Interface changes in a minibinder against a head-tail adaptor protein

Target, head-tail adaptor protein: MSLIGEMRNRIALQTLSSSTDAGGGKTTSYSTQTTVWAKVVNNSGSESVFGDQLRATNNFTFTIRYLSTLTTAYRISYDSKTFNITGIVDLDEGKRKFQVITATEGVAT

Starting binder: SELEKVRELMEKASPELLRLIREAIRAIRYYDEYGEDDADFIYDLMDAFAAQFEKDFGEENAKYMPAFLDEAERIFREELNQ

Modelled complex:
């Protein structure tokens, strides 16, 4: 099966924003910048054979169409869960077609 | 249930939404079978479907988009097999 047939989920790419509440305090939250189609692979429960997965973490891989503005400062919202981006790799170097995002599930802060 | 909501949305789908999703499903199907490297065309259609979906149903229903796609593909495949 090609990558195209597997990119059938929606994920939200979020950035940090802040606001002032009625009491004058700062509140920070993530807001969705864009929502894209993605292939989602749940690698949680897989143990690393070479040490890049050293703890029981909820590791996910998201493959999306290339987005030049994407950085590791973004977070992902998918399936009512929030993910911290740990890495971004262009799948076809120089073609700018797809990106592979590695992420861990966590609480958004 | 999610499937019940998806079927309600499909009953209300505009003709343009149905056209976009059928074209996207057809393009994905041929790409999967033949392994062609024409992802830009397919994802332009998928993005157009997503935009039309939000136009028709609003952002509050956008979470149903993947299930809507899955159900539409099931129905479309049945139509092809008649």
């Amino acid at each position: 099966m090609s990558l195209i047939g597997e990119m059938r989920n929606r994920i939200a790419l979020q950035t940090l924003s802040s606001s002032t509440d009625a009491g004058g305090g700062k509140t920070t939250s993530y807001s969705t910048q864009t929502t894209v189609w993605a292939k989602v692979v749940n690698n949680s429960g897989s143990e690393s054979v070479f040490g890049d997965q050293l703890r029981a973490t909820n590791n996910f891989t998201f493959t999306i169409r290339y987005l030049s503005t994407l950085t590791t400062a973004y977070r992902i919202s998918y399936d009512s869960k929030t993910f911290n981006i740990t890495g971004i790799v262009d799948l076809d170097e120089g073609k700018r077609k797809f990106q592979v995002i590695t992420a861990t599930e966590g609480v958004a802060t | 249930s999610e499937l019940e909501k998806v079927r309600e949305l499909m009953e209300k789908a505009s003709p343009e939404l149905l056209r976009l999703i059928r074209e996207a499903i057809r393009a994905i199907r041929y790409y999967d079978e033949y392994g062609e490297d024409d992802a830009d065309f397919i994802y332009d259609l998928m993005d157009a479907f997503a935009a039309q979906f939000e136009k028709d149903f609003g952002e509050e229903n956008a979470k149903y988009m993947p299930a809507f796609l899955d159900e539409a593909e099931r129905i479309f495949r049945e139509e092809l097999n008649q």

All structures and binding effects here are computed rather than measured, and may be mistaken.

Trial 1. Y43F/D47E/L69Y is expected to enhance affinity and becomes the current lead. On binder helix 3, F43 gives up tyrosine's hydrogen bonds to the target backbone at I4 and M7, and its W37 contact, but adds F98 to its packing against I4, M7 and R65. The longer E47 moves its salt bridge from target R65 to R10, while Y69, on helix 4, rests against target R8 as leucine did. A better nonpolar fit and the new charge pair may both contribute.

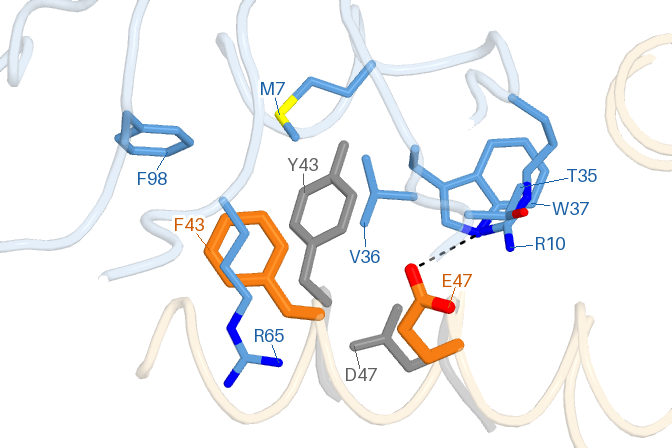
Y43F and D47E near target M7, R10, W37, R65 and F98, with old side chains gray, new ones orange and target residues blue. Here and below, any dashes link polar atoms that lie close in one sampled model; the description keeps to bonds found in a majority of the models.

Trial 2. With I28F/Y31F/F49K, computed binding goes down sharply. In the lead, I28 and Y31 on helix 2 cover target I4, and F49 lies against target W37. The variant has no reliable placement, so crowding near I4 and the loss of a ring beside W37 are only possible causes.

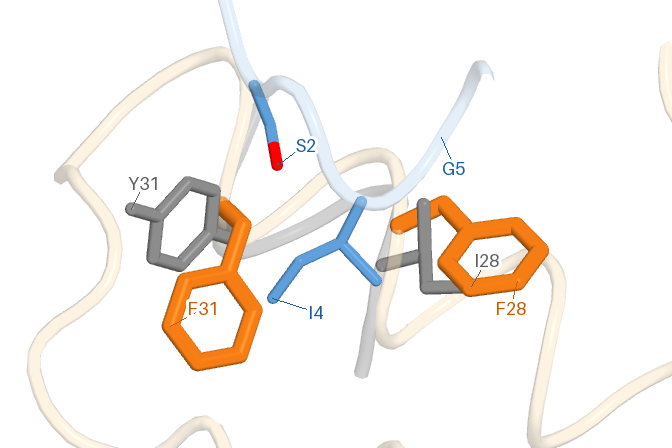
I28F and Y31F beside target S2, I4 and G5.

Trial 3. F49Q/Y69A/E73M gives a predicted loss. Q49 and A69 hardly reach target W37 and R8, which the rings they replace packed against. M73 touches R8 but cannot pair with its charge as glutamate did. The salt bridges from binder D40 to target K97 and from D44 to R65 also disappear, suggesting a wider loosening.

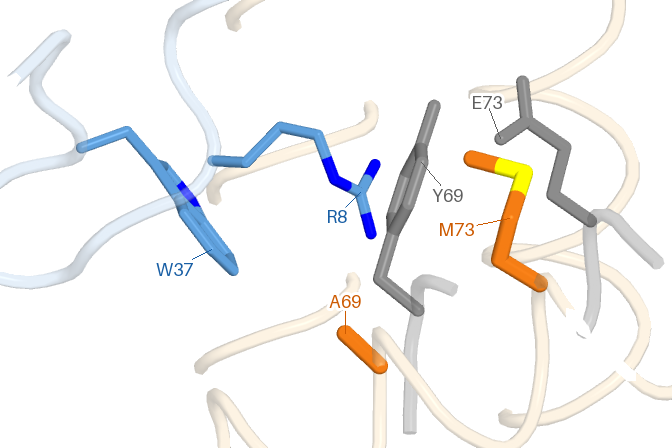
Y69A and E73M near target R8 and W37.

Trial 4. D32N/F49L/A50I/Y69F is predicted to destabilize the complex severely, and no dependable pose emerges. The lead's D32 hydrogen-bonds to target S2, while F49 contacts target W37 and A50 just grazes it. Removing the acid's charge or reshaping the surface facing W37 could be responsible.

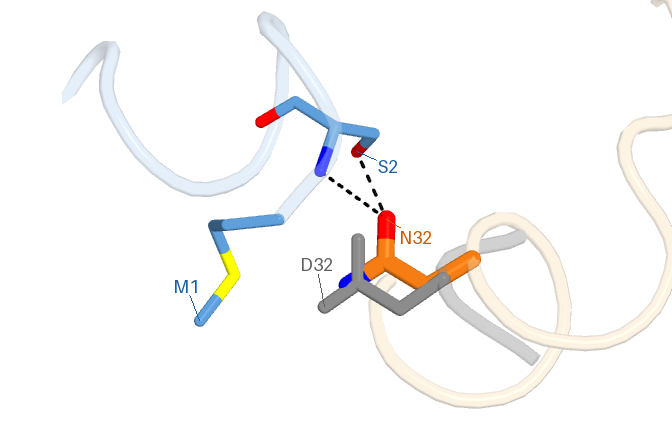
D32N beside target M1 and S2.

Trial 5. K12Q/M46R/M65I/F68Y leaves computed binding about level, and the lead stays. R46 keeps methionine's contacts with target W37 and adds hydrogen bonds to the target backbone at I4 and M7. I65 still packs against target R10 and W37, and binder positions 12 and 68 make no lasting contact. The extra hydrogen bonds bring no net benefit, perhaps because burying arginine is costly.

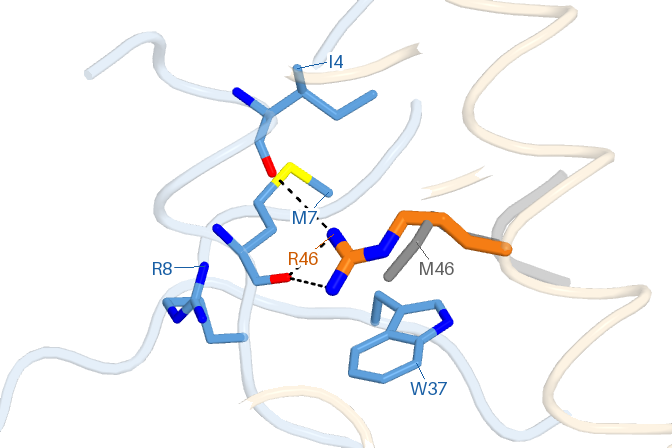
M46R among target I4, M7, R8 and W37.

Trial 6. D40S/E47N/Y69F/E73R is expected to reduce affinity. Replacing three binder acids removes their salt bridges to target R65, K97, R10 and R8, and F69 shifts from R8 to W37. R73 finds target M1 and the G5 backbone but brings a positive charge close to R8. A poorer charge match to this basic surface is the likely explanation.

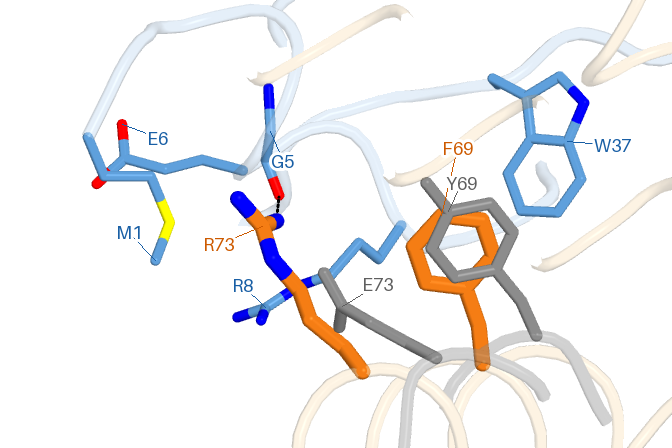
E73R and Y69F near target M1, G5, R8 and W37.

Trial 7. D32E/E47D/Y69L makes little predicted difference and is not kept. E32 retains a hydrogen bond to target S2, and L69 packs against target R8 and W37. The shorter D47 loses the bridge to target R10, and the bridges to K97 and from binder D44 to R65 also lapse. These pairs may be dispensable, or offset by the other changes.

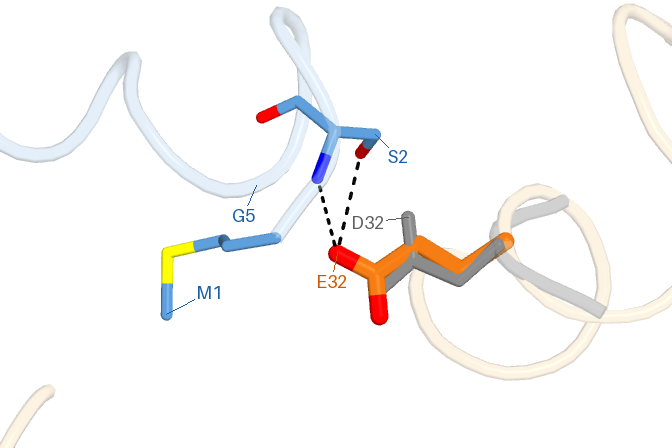
D32E beside target M1, S2 and G5.

Trial 8. Computed binding goes down with I28L/I42V/F43W/M65I. L28 adds target G5 to its I4 contact, whereas the smaller V42 nearly loses I4. W43 keeps phenylalanine's partners and also reaches target W37, and I65 matches methionine's contacts. Binder D40 loses target K97, possibly because the larger ring next to it shifts helix 3.

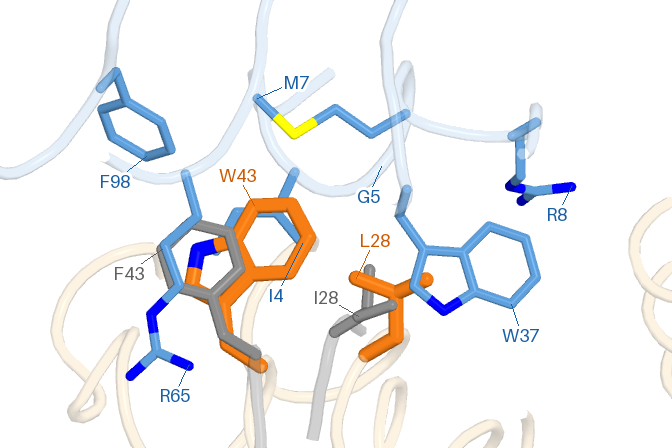
F43W and I28L near target I4, G5, M7, W37, R65 and F98.

Trial 9. I42V/F43W/M65I, the same set without I28L, is also a predicted loss. V42 now packs against target I4, while W43 contacts W37 at the expense of F98, and the K97 bridge is again absent. The loss therefore does not require L28. Since M65I appeared in a neutral trial, suspicion falls on the bulky tryptophan or on V42.

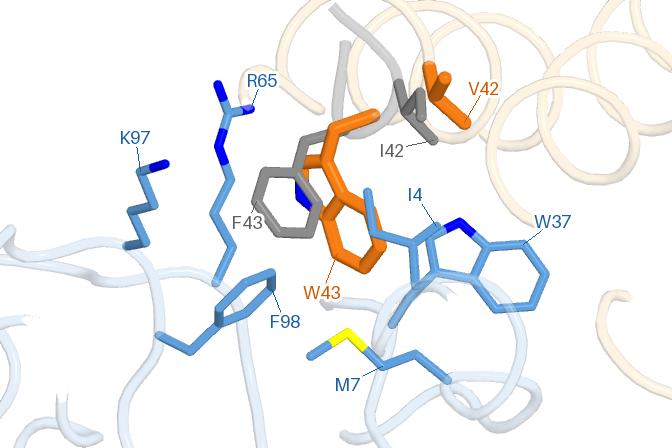
F43W and I42V near target I4, M7, W37, R65 and F98.

Trial 10. M46L/M65E/P66G/Y69L is predicted to destabilize the complex. L46 preserves the contacts with target W37, and L69 touches both R8 and W37. E65 gains a salt bridge to target R10 but gives up methionine's packing there and on W37, while G66, like proline, makes only faint contact. Nonpolar cover may matter more at 65 than a charge pair, though glycine could also loosen helix 4.

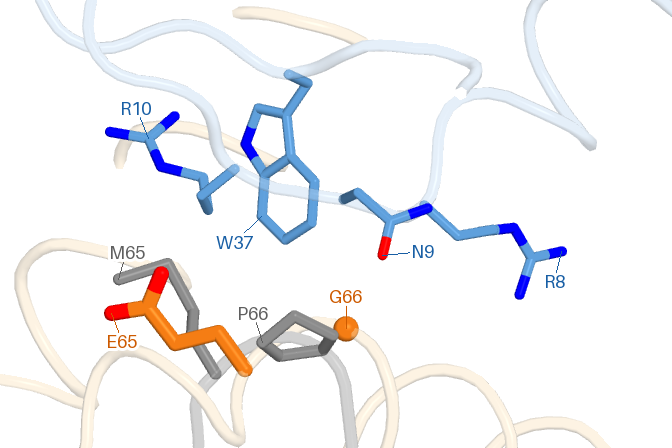
M65E and P66G near target R8, N9, R10 and W37.

Trial 11. A large predicted loss follows Y31F/E47T/E73T. F31 packs against target S2 and I4 just as tyrosine did, but the short, neutral threonines cannot replace the glutamate bridges to target R10 and R8. Losing both together is a plausible cause, although a role for the Y31 hydroxyl is not excluded.

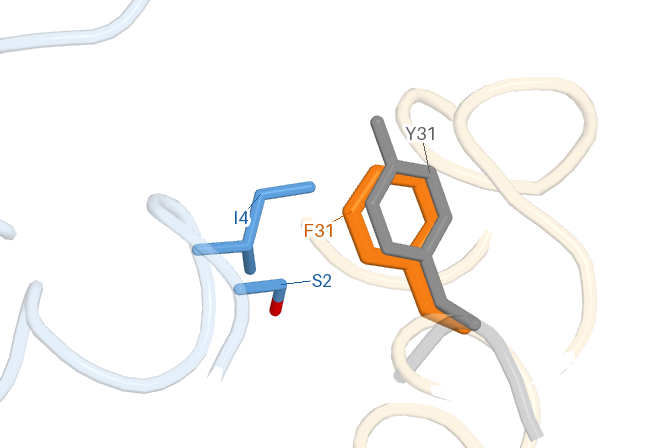
Y31F beside target S2 and I4.

Trial 12. D32F/D44S/M46Q is expected to reduce affinity greatly and yields no trustworthy pose. F32 has no side-chain group to hydrogen-bond with target S2, S44 lacks the charge that paired with target R65, and Q46 is polar where methionine covered target W37. Any of the three could contribute.

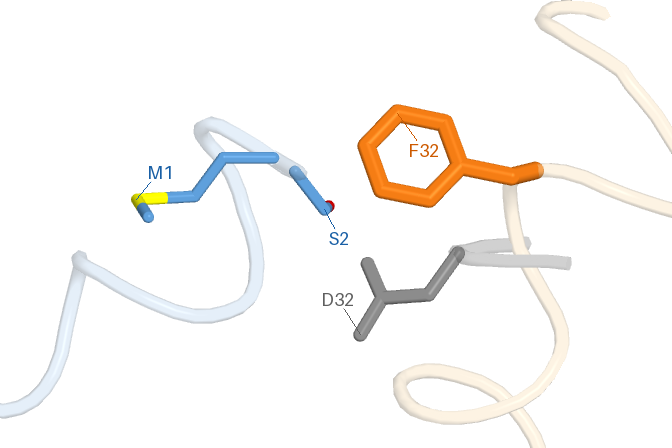
D32F beside target M1 and S2.

Trial 13. Y31A/F43L/M46A/A50V sends computed binding far down, leaving the binder's position uncertain. Three large side chains shrink: Y31 over target S2 and I4, F43 among I4, M7, R65 and F98, and M46 against W37. This probably hollows out the interface more than a slightly larger V50 can make up.

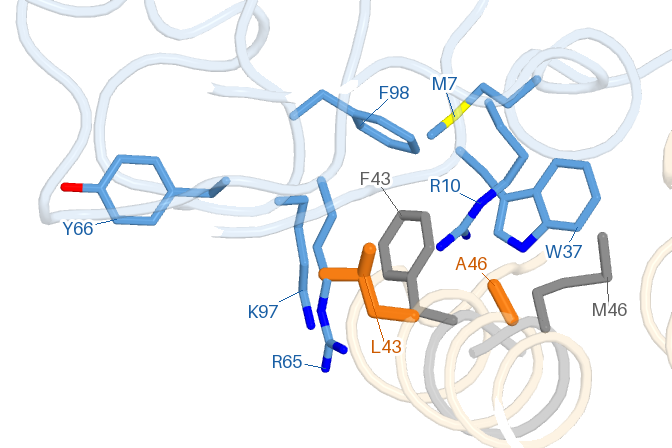
F43L and M46A, overlaid on the lead's pose, near target M7, W37, R65 and F98.

Trial 14. E47M/Y69I/E73Q is predicted to destabilize the complex strongly. M47 only brushes target R10, Q73 turns from target R8 to M1 and the G5 backbone, and I69 packs against R8 and W37. Some packing is gained elsewhere, but contacts with target S2 and K97 are lost. As in trial 11, a large loss accompanies the removal of both glutamates.

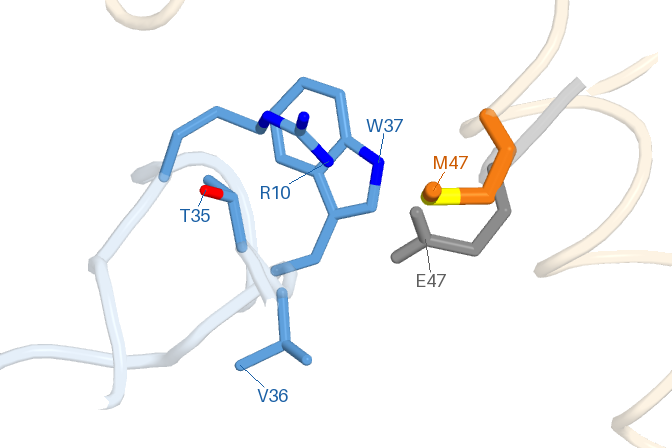
E47M near target R10, T35, V36 and W37.

Trial 15. Computed binding goes up with D32E/A39P/F41R, which becomes the current lead. P39 packs against target K97 and F98, where alanine touched I4, and it sits at the start of helix 3, where proline is readily accommodated. E32 keeps a hydrogen bond to target S2, and position 41 has no stable target contact before or after. The proline is a plausible source of the gain, but it is not tested alone.

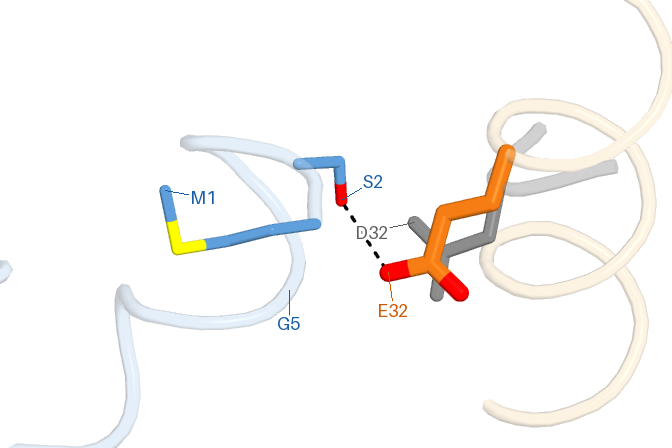
D32E next to target M1, S2 and G5.

Trial 16. P39S/F43M/A50I brings a steep predicted loss, with no settled pose. In the lead, P39 and F43 both contact target K97 and F98, and a small serine and a flexible methionine may fill that site poorly. I50 also adds bulk close to target R10 and W37.

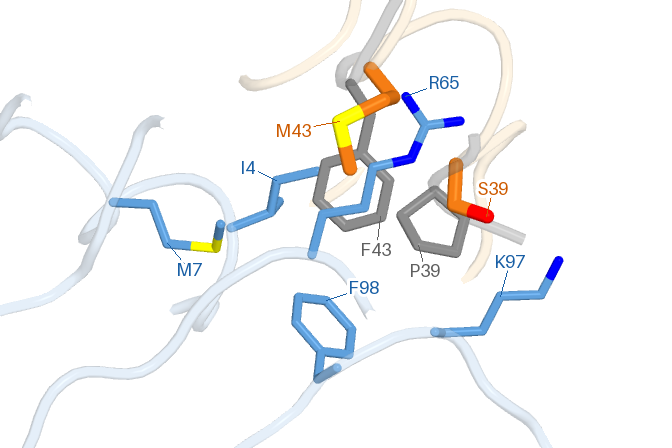
F43M and P39S, overlaid on the lead's pose, near target I4, M7, R65, K97 and F98.

Trial 17. P39E/D40W/E47L is expected to reduce affinity sharply, and the variant cannot be placed reliably. It removes the proline's packing and the acids that pair with target R65, K97 and R10. The new acid at 39 apparently does not compensate, and tryptophan may be too large for position 40.

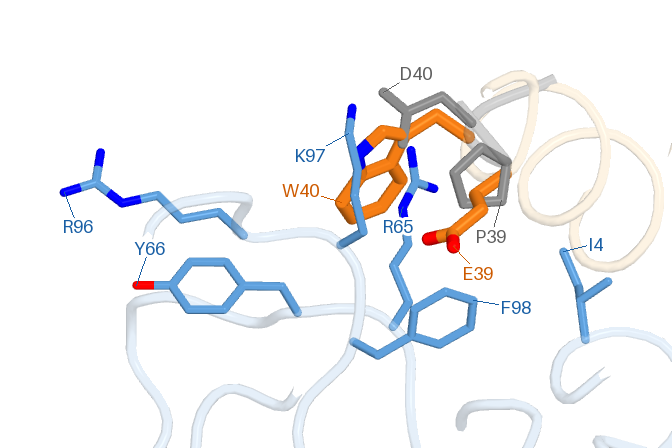
P39E and D40W, overlaid on the lead's pose, near target I4, R65, K97 and F98.

Trial 18. I25L/I28L/I42V/M65V yields a predicted gain and takes over as the current lead. L28 packs against target I4 and G5, where isoleucine only skimmed S2 and G5. V42 and V65 keep their predecessors' contacts, and position 25 stays off the interface. Binder P39 now reaches target I4, and P66 settles against N9 and R10, suggesting that the smaller valines allow a closer fit. With V42 tolerated here, F43W becomes the likelier culprit in trials 8 and 9.

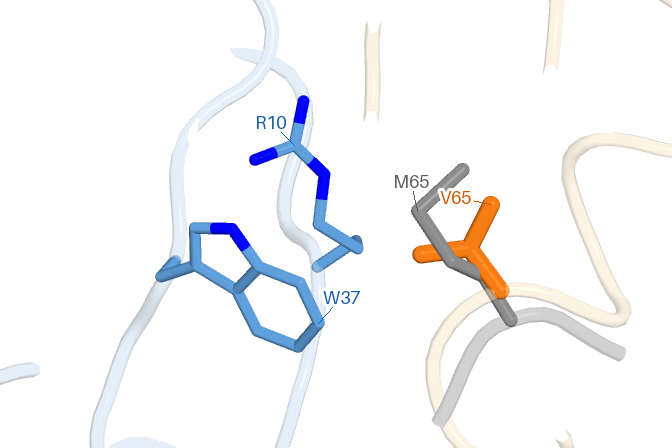
M65V beside target R10 and W37.

Trial 19. F43D/E47M/P66D is predicted to destabilize the complex severely, and no credible pose remains. D43 puts a charge where the ring packed against target I4, M7, R65 and F98. M47 cannot form the bridge to target R10, and D66 replaces proline's packing against N9 and R10. Nearby arginines do not seem enough to make acids suitable at these packing positions.

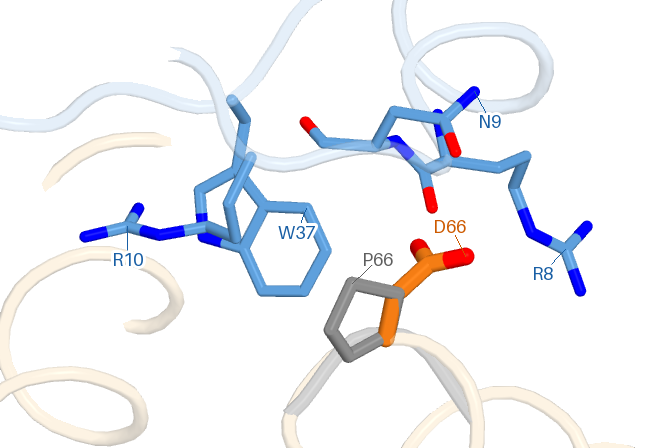
P66D, overlaid on the lead's pose, near target R8, N9, R10 and W37.

The best design is the lead from trial 18, which carries the changes of trials 1, 15 and 18. Its modelled interface is confident, and its computed binding is far above that of the starting binder.

Final binder: SELEKVRELMEKASPELLRLIREALRALRYYEEYGEDDPDRVFDLMEAFAAQFEKDFGEENAKYVPAFYDEAERIFREELNQ

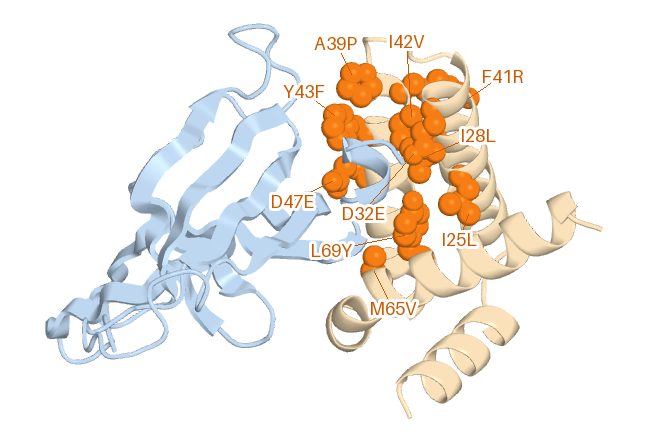
The final complex, with the target pale blue, the binder pale orange and side chains that differ from the start as orange spheres.

The predictions favor close nonpolar packing on two target patches, although no change was tested singly. Around target I4, M7 and F98, they favor binder F43 supported by L28, Y31, P39 and V42. At target W37 and the neighboring R8 to R10, they favor M46, F49, a nonpolar residue such as valine at 65, P66, and a sizeable residue such as tyrosine at 69.

Around these patches, the predictions favor acids facing the target's basic residues: binder D38 and D40 at K97, D40 and D44 at R65, E47 at R10, and D70 and E73 at R8. An acid at 32 suits hydrogen bonding to target S2. Every variant that replaces E73 shows a predicted loss, as does every one that replaces Y31, F43 or F49. The patterns to avoid are shrinking or enlarging the ring at 43, putting charge at the packing positions 43, 49 and 65, adding bulk at 50, placing a positive charge beside target R8, and removing several acids at once.